The target was DICTH_1339, a putative regulatory protein from Dictyoglomus thermophilum, and the sequence used may represent one domain of it. The site was a stretch of largely hydrophobic strands, bordered by helices and loops bearing several acidic residues.

Target sequence: MKLVNIGFGNMVVSSRIVAIISPDSAPIKRFLSDAKTRNELIDATYGRKTRAVLVLDSGHIVLSALHPETIAARIEGGDKEEESY

The starting binder was a 125-residue nanobody: EVQLVESGGRLVRTGGSLRLSCAASGYTINNAVMGWFRQAPGKEREVVAAIILVVDITWYADSVKGRFTISRDNAKNTVYLQMNSLKPEDTAVYYCARALGFLSGDEFSFYHIYWGQGTQVTVSS

Predicted starting complex, target first:
Amino acid sequence: MKLVNIGFGNMVVSSRIVAIISPDSAPIKRFLSDAKTRNELIDATYGRKTRAVLVLDSGHIVLSALHPETIAARIEGGDKEEESY
Amino acid sequence: EVQLVESGGRLVRTGGSLRLSCAASGYTINNAVMGWFRQAPGKEREVVAAIILVVDITWYADSVKGRFTISRDNAKNTVYLQMNSLKPEDTAVYYCARALGFLSGDEFSFYHIYWGQGTQVTVSS
Repeated sequence: MKLVNIGFGNMVVSSRIVAIISPDSAPIKRFLSDAKTRNELIDATYGRKTRAVLVLDSGHIVLSALHPETIAARIEGGDKEEESY
Repeated sequence: EVQLVESGGRLVRTGGSLRLSCAASGYTINNAVMGWFRQAPGKEREVVAAIILVVDITWYADSVKGRFTISRDNAKNTVYLQMNSLKPEDTAVYYCARALGFLSGDEFSFYHIYWGQGTQVTVSS
């Protein structure tokens, strides 16, 4: 089990992330509205611009101010997945 | 161990229809990103369709929009690709894939891709 920092010390278990979506993608705008209505939207941006929308395996949506590429690299382990700190 | 097995590829006439199946084992698909890719002779493998299963977000390449539909059956742990109005340029080996999905703008990218074996689709004139 590996934790991924998604900004400001907020952590998500990396295996729970199934997709990373840029907020400018057309399908995501309607999806974000739906998630907010269902109270399944988690804002982890601390007021910064949303740069990544994380889809969790529960259907919850997490907003992050980190670039999607940064989060993807951290999921892939940046250096190595098995290195403990 | 994860295994993806495609089936349903065959020879069909132009204008015809065909449904491909991808049965998964060793993994439950309902919380994954699944996709269909194709590779025509002498060409690079290209993504055709994708689905983020937990939230039912689908994506299609422009070349197949309106003709192809990706769907799933959770009870059978299977995803499908319904292909209608087939054209000779749809001739290819079709691959099922499981991956981490990345959607930016109108482009869908895949990370940590797990491939199936492929199934041949041939569309005759």

Residues are numbered sequentially along each chain, not by an antibody scheme. All structures and binding effects described here were computed, not measured.

In the starting model, the backbone of binder Gly101 and Leu103 in CDR3 hydrogen-bonded to the target backbone at Val18, Ile20 and Ser22. Binder Leu100 and Phe102 covered neighbouring hydrophobic residues, while Tyr111 and His112 lay against target Glu76. CDR2 met target Ala19, Phe31, Val55 and Asp57, and CDR1 also reached Asp57. Each design was made from, and compared with, the best one so far, called the parent.

V55I+Y111R was predicted to improve binding and became the parent. Binder Tyr111 had only rested against target Glu76, whereas arginine formed a salt bridge with it. In CDR2, Ile55 stayed on target Val55 but left Phe31. Matching the charge of the acidic helix was a plausible source of the gain, though the edits were not tested separately.

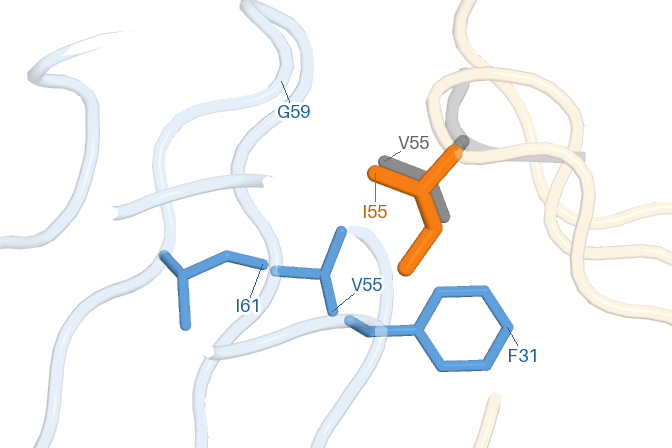
V55I beside target Phe31, Val55, Gly59 and Ile61, with the old side chain gray, the new one orange and target residues blue. The close-ups each come from a single predicted structure, whose polar contacts are dashed; the text follows the consensus of the predictions, so the two can differ.

F102V+H112E left predicted binding about the same and was not kept. Binder Phe102 had leaned on target Ile20 and Ala72, which the shorter valine hardly reached, and Glu112 largely withdrew from target Ile75 and Glu76. New contacts elsewhere, including binder Ile52 against target Ile21, may have offset these losses.

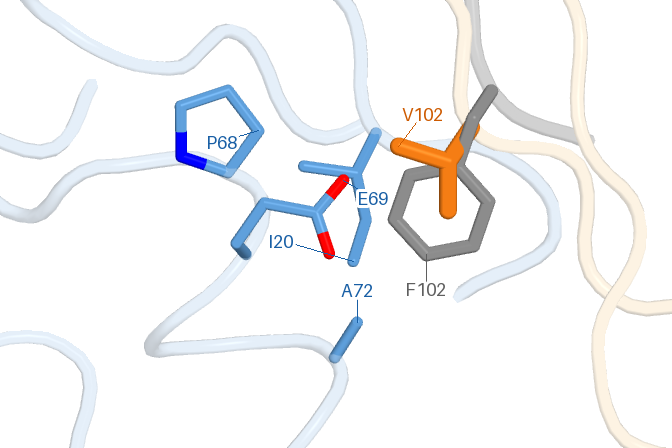
F102V with target Ile20, Pro68, Glu69 and Ala72.

G101W+R111H was expected to bind about as well as the parent, which stayed in place. The binder shifted, and Trp101 exchanged glycine's backbone bonds to target Val18 and Ile20 for broad packing and a hydrogen bond to Glu76. Binder His111 lost the salt bridge. The new arrangement apparently recovered only what it gave up.

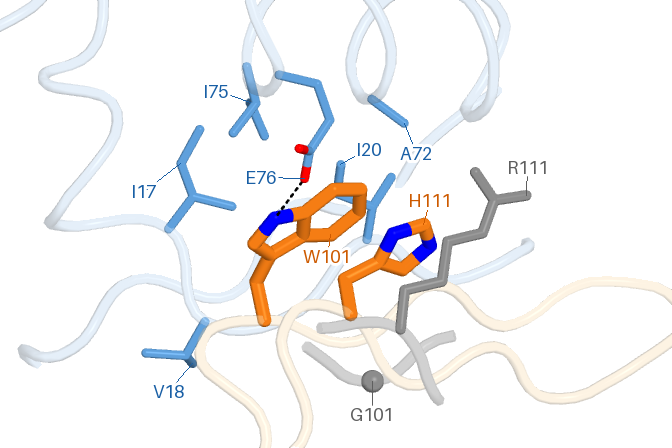
G101W+R111H near target Val18, Ile20, Ile75 and Glu76, with the old binder laid onto the new pose.

With V33F+F102Y, the design was expected to be a weaker binder and was dropped. In CDR1, Phe33 only grazed target Val18, where valine had fitted closely. The hydroxyl-bearing Tyr102 gained hydrogen bonds to target Glu69 but left Ala72. A ring may have been too bulky at binder position 33, although the tyrosine could also have contributed.

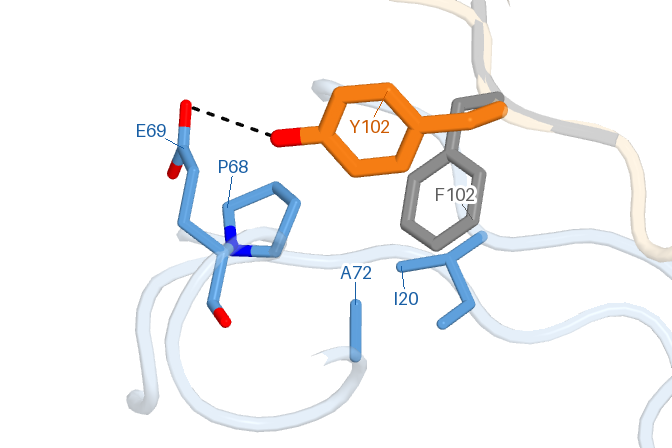
F102Y among target Ile20, Pro68, Glu69 and Ala72.

N31T+F102V+S104E was predicted to improve binding slightly, and all three edits were carried forward. Binder Thr31 touched target Asp57 as asparagine had, and Val102 again made little contact. Glu104 reached further than serine, settling against target Ser22 and Pro68. That packing may have helped, despite bringing a negative charge close to target Glu69.

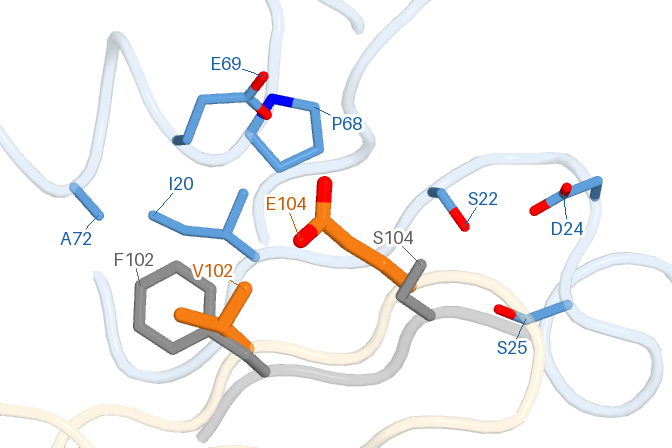
S104E+F102V near target Ile20, Ser22, Pro68 and Glu69.

T31R+I57W+E104N made no appreciable difference to predicted binding and was set aside. Binder Arg31 added a hydrogen bond to the backbone of target Asp57, and Trp57 spanned target Pro27 and Phe31 where isoleucine had met only Pro27. Asn104 removed the like-charge pairing but surrendered glutamate's packing, so gains and losses may have cancelled.

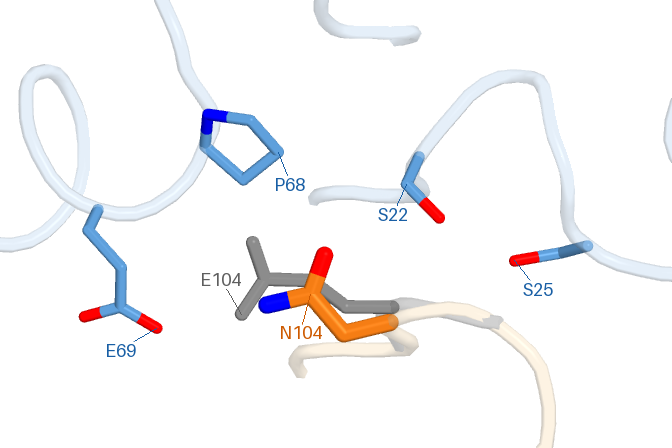
E104N with target Ser22, Ser25, Pro68 and Glu69.

V33W+L100Y+H112K was predicted to impair binding severely and was rejected. The binder could not be placed reliably, leaving no new contacts to interpret. In the parent, binder Val33 and Leu100 both touched target Val18, with Leu100 also nestled against Ile17, Ala19, Ile20 and Ile75. Large rings might have overcrowded this area, but no single edit could be blamed.

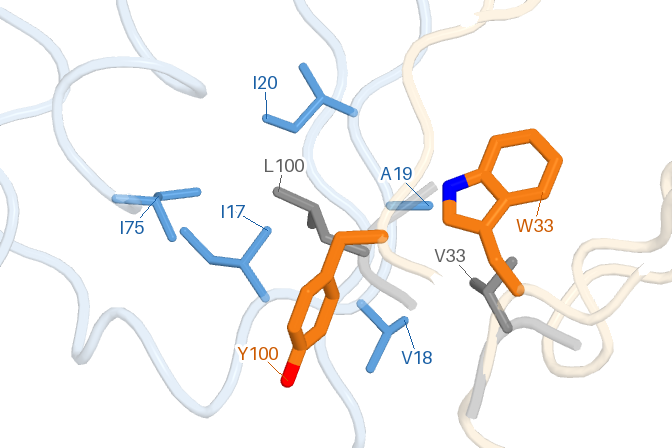
L100Y+V33W beside target Ile17, Val18, Ala19, Ile20 and Ile75.

A far stronger binder was expected from V33T+V54I, which became the parent. Threonine is about the size of valine but carries a hydroxyl, and binder Thr33 turned a nonpolar contact with target Val18 into a hydrogen bond to its backbone. In CDR2, Ile54 settled against target Asp57 and Gly59, which valine had only skimmed. Either small adjustment, or both, could have produced the gain.

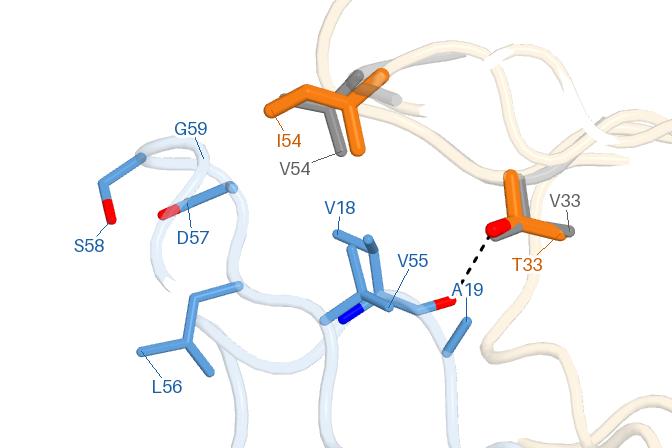
V54I+V33T with target Val18, Asp57 and Gly59.

T31Y+L100W+G101M gave what was expected to be a far weaker binder, so the parent stood. Binder Tyr31 still met target Asp57, and Met101 preserved the backbone pairing. Trp100, however, left target Ile17 and Ala19 and extended toward Ala72 and Glu76, while CDR2 lost contact with target Ile21, Phe31 and Asp57. The added bulk may have disturbed how the loops sat together.

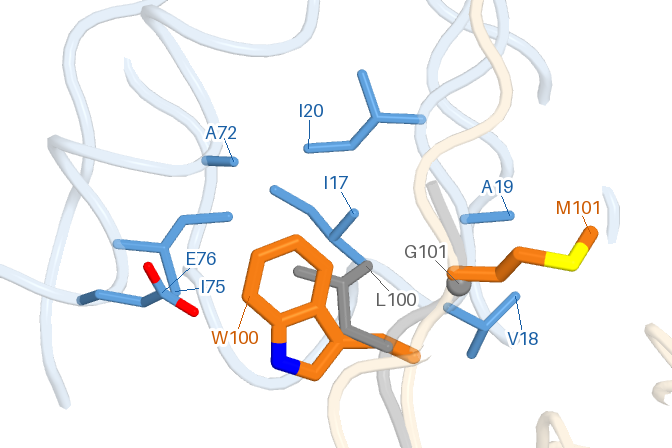
L100W+G101M near target Ile17, Val18, Ile20, Ile75 and Glu76.

Predicted binding was essentially unchanged by A32S+E104S+H112F, and the edits were not retained. Binder Ser32, like alanine, scarcely reached target Val18. Ser104 gave up contact with target Pro68 along with the charge near Glu69. Phe112 kept histidine's contacts and added target Glu83, without a net benefit to the design.

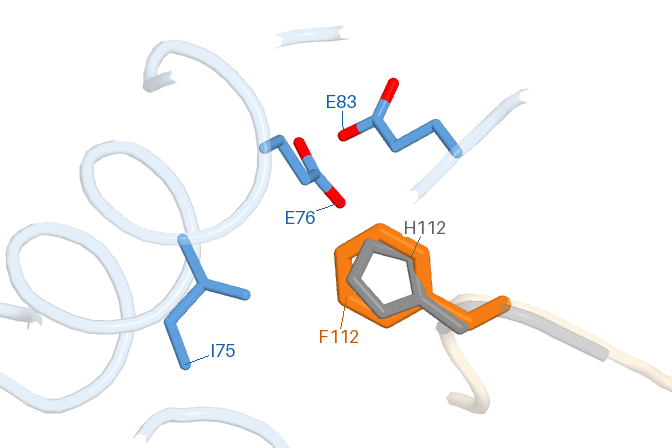
H112F beside target Ile75, Glu76 and Glu83.

I57L+F110L+H112Q was expected to be a slightly stronger binder and took over as the parent. Binder Leu57 added target Pro27 to the existing Phe31 contact. Position 110 had no consistent partner before or after, and Gln112 kept target Glu76 while leaving Ile75. Binder Arg111 also gained a salt bridge to target Glu69, which, like the wider CDR2 packing, might account for the small improvement.

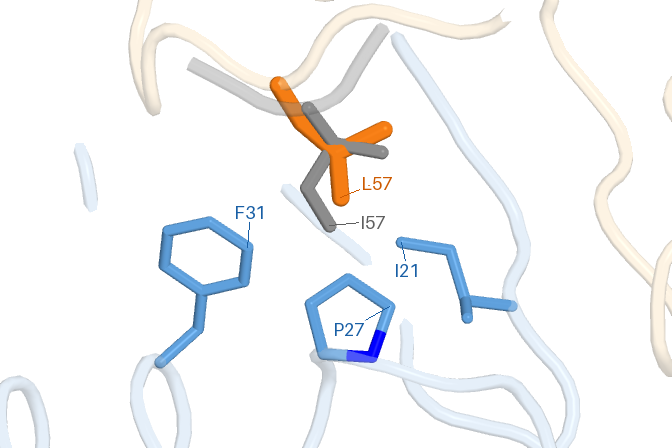
I57L with target Ile21, Pro27 and Phe31.

E104S+S109T was predicted neither to improve nor to impair binding and was passed over. Binder Ser104 lost glutamate's close fit against target Ser22 and Pro68, and position 109 remained without a lasting contact. The glutamate's packing therefore seemed dispensable, or was compensated by small rearrangements elsewhere.

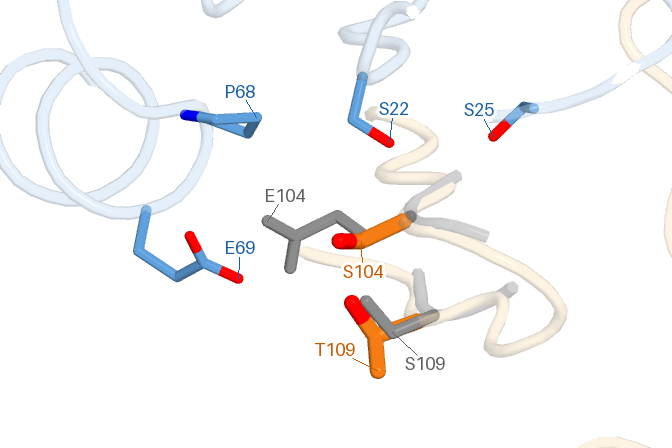
E104S+S109T with target Ser22, Ser25, Pro68 and Glu69.

L57V+G101F was predicted to impair binding slightly and was not adopted. The shorter binder Val57 held target Pro27 but no longer reached Phe31. Phe101 maintained the backbone bonds and added contact with target Ala19 and Ile21, yet binder Ile54 came away from target Asp57, Ser58 and Gly59. Looser CDR2 packing may have outweighed what the ring supplied.

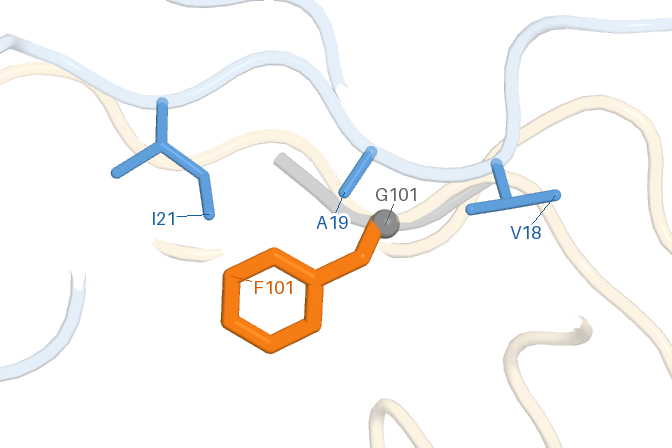
G101F beside target Val18, Ala19 and Ile21.

The design carrying L57D+G105L+Q112I was expected to be a much weaker binder and was discarded. Aspartate at binder position 57 lost target Phe31 and put a charge on a nonpolar patch. Leu105 kept glycine's backbone bond to target Ser22 but not to Ser25, which also lost its bond to binder Leu103. Ile112 lost touch with target Glu76. Any of these changes could have been costly.

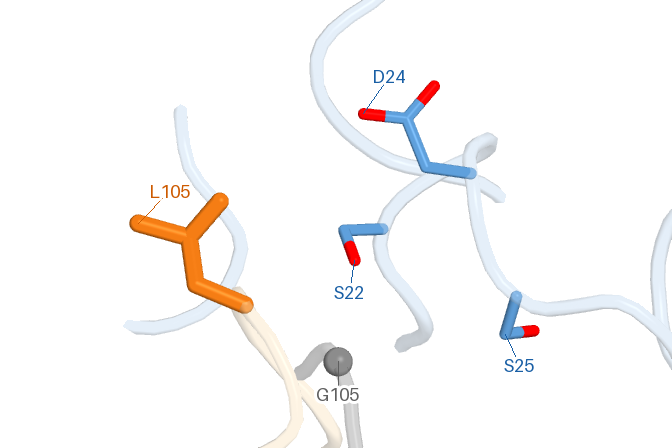
G105L near target Ser22, Asp24 and Ser25.

A99G on its own was predicted to improve binding and was carried forward. The contacts did not explain this, since both alanine and glycine at this binder position merely brushed target Val18. Removing the methyl group might have let CDR3 adopt its bound shape more comfortably.

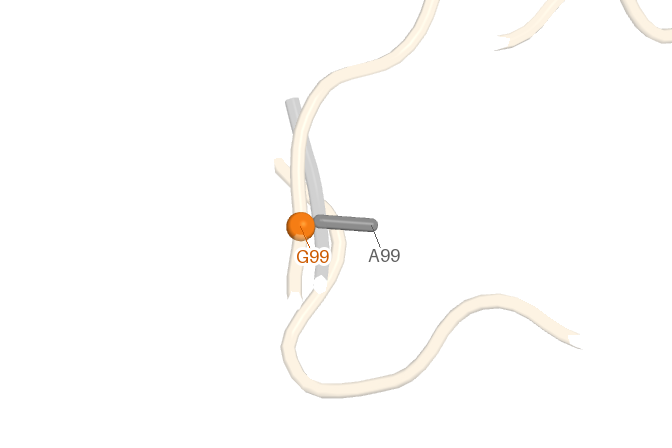
A99G, with no target residue close enough to be drawn.

I55E had little effect on predicted binding, so isoleucine stayed. Binder Glu55 remained against target Phe31 and traded contact with target Val55 for a salt bridge to Arg38. The charge pair presumably just repaid the lost hydrophobic contact and the cost of drawing a carboxylate out of water.

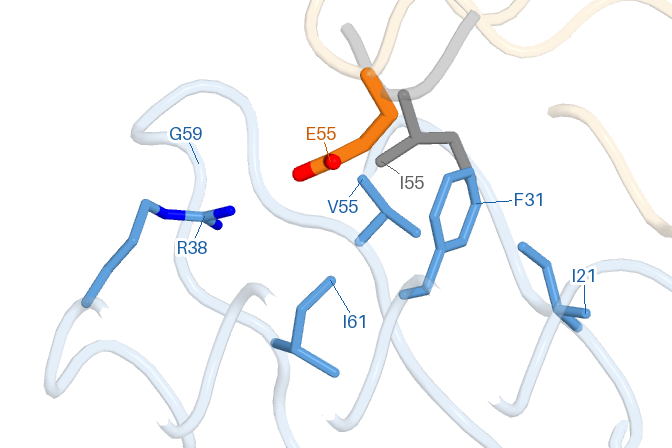
I55E with target Phe31, Arg38 and Val55.

T31Y+I54Y+G101V was predicted to impair binding greatly and was not kept. Both binder tyrosines made broader contacts, with Tyr54 hydrogen-bonding to target Glu40 and the Gly59 backbone, and Val101 retained the backbone pairing. However, binder Ile55, Leu57 and Leu100 lost target Val55, Phe31 and Ile75, respectively. The larger residues may have made their contacts at the expense of this hydrophobic fit.

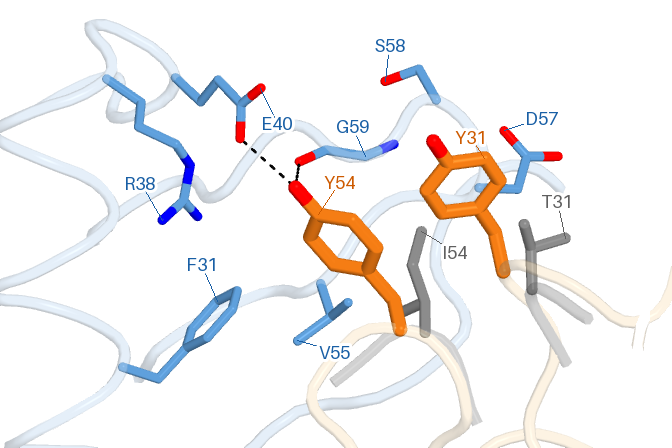
I54Y+T31Y near target Phe31, Glu40, Val55, Asp57 and Gly59.

From I52F+V102Y+L103H came an expected far weaker binder, and the parent was retained. Binder Phe52 met the same target residues as isoleucine, and Tyr102 gained packing and a hydrogen bond to target Glu69. His103 preserved the backbone pairing but lost leucine's contacts with target Ser25, while CDR1 and CDR2 let go of target Asp57, Gly59 and Phe31 at binder positions 31, 54 and 57. Crowding, or a polar histidine against target Ile21, may have been responsible.

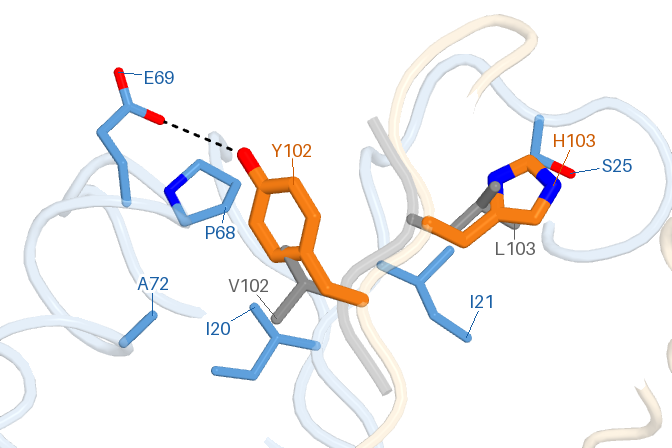
L103H+V102Y with target Ile20, Ile21, Ser25, Pro68 and Glu69.

The best design overall was the one produced by A99G. It carried N31T+V33T+V54I+V55I+I57L+A99G+F102V+S104E+F110L+Y111R+H112Q, had a confidently modelled interface and was expected to be a far stronger binder than the starting nanobody.

Final sequence: EVQLVESGGRLVRTGGSLRLSCAASGYTINTATMGWFRQAPGKEREVVAAIILIIDLTWYADSVKGRFTISRDNAKNTVYLQMNSLKPEDTAVYYCARGLGVLEGDEFSLRQIYWGQGTQVTVSS

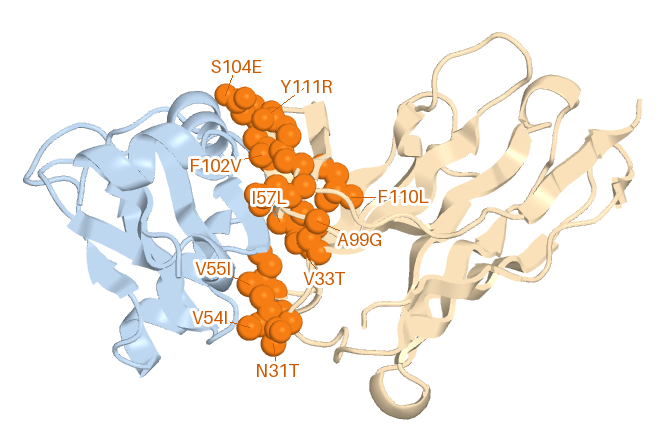
The whole final complex, with the target pale blue, the binder pale orange and side chains that differ from the start as orange spheres.

Taken together, the predictions favored a binder whose CDR3 backbone paired with target Val18, Ile20 and Ser22 through Gly101 and Leu103, with Gly105 bonding to target Ser22 and Ser25. Leucine at binder position 100 covered the hydrophobic surface from target Ile17 across to Ile75. Glycine was preferred at binder position 99, the only gain traced to a single edit. Around this core, the favored binder had a small hydrogen-bonding threonine at 33, medium aliphatic side chains at 52, 54, 55 and 57, and arginine at 111 facing target Glu69 and Glu76. Binder positions 104 and 112 tolerated several residues, 102 did not need a ring, and 55 accepted a glutamate that reached target Arg38.

The predictions mostly argued against extra bulk, although that evidence came from combined edits. Designs with aromatics at binder positions 33, 52, 54 or 100, or tyrosine at 31 or 102, all fared worse, as did those with aspartate at 57, histidine at 103 or leucine at 105. No design that replaced Gly101 came out ahead. What the models favored were modest changes that preserved both the backbone pairing and the hydrophobic packing around it.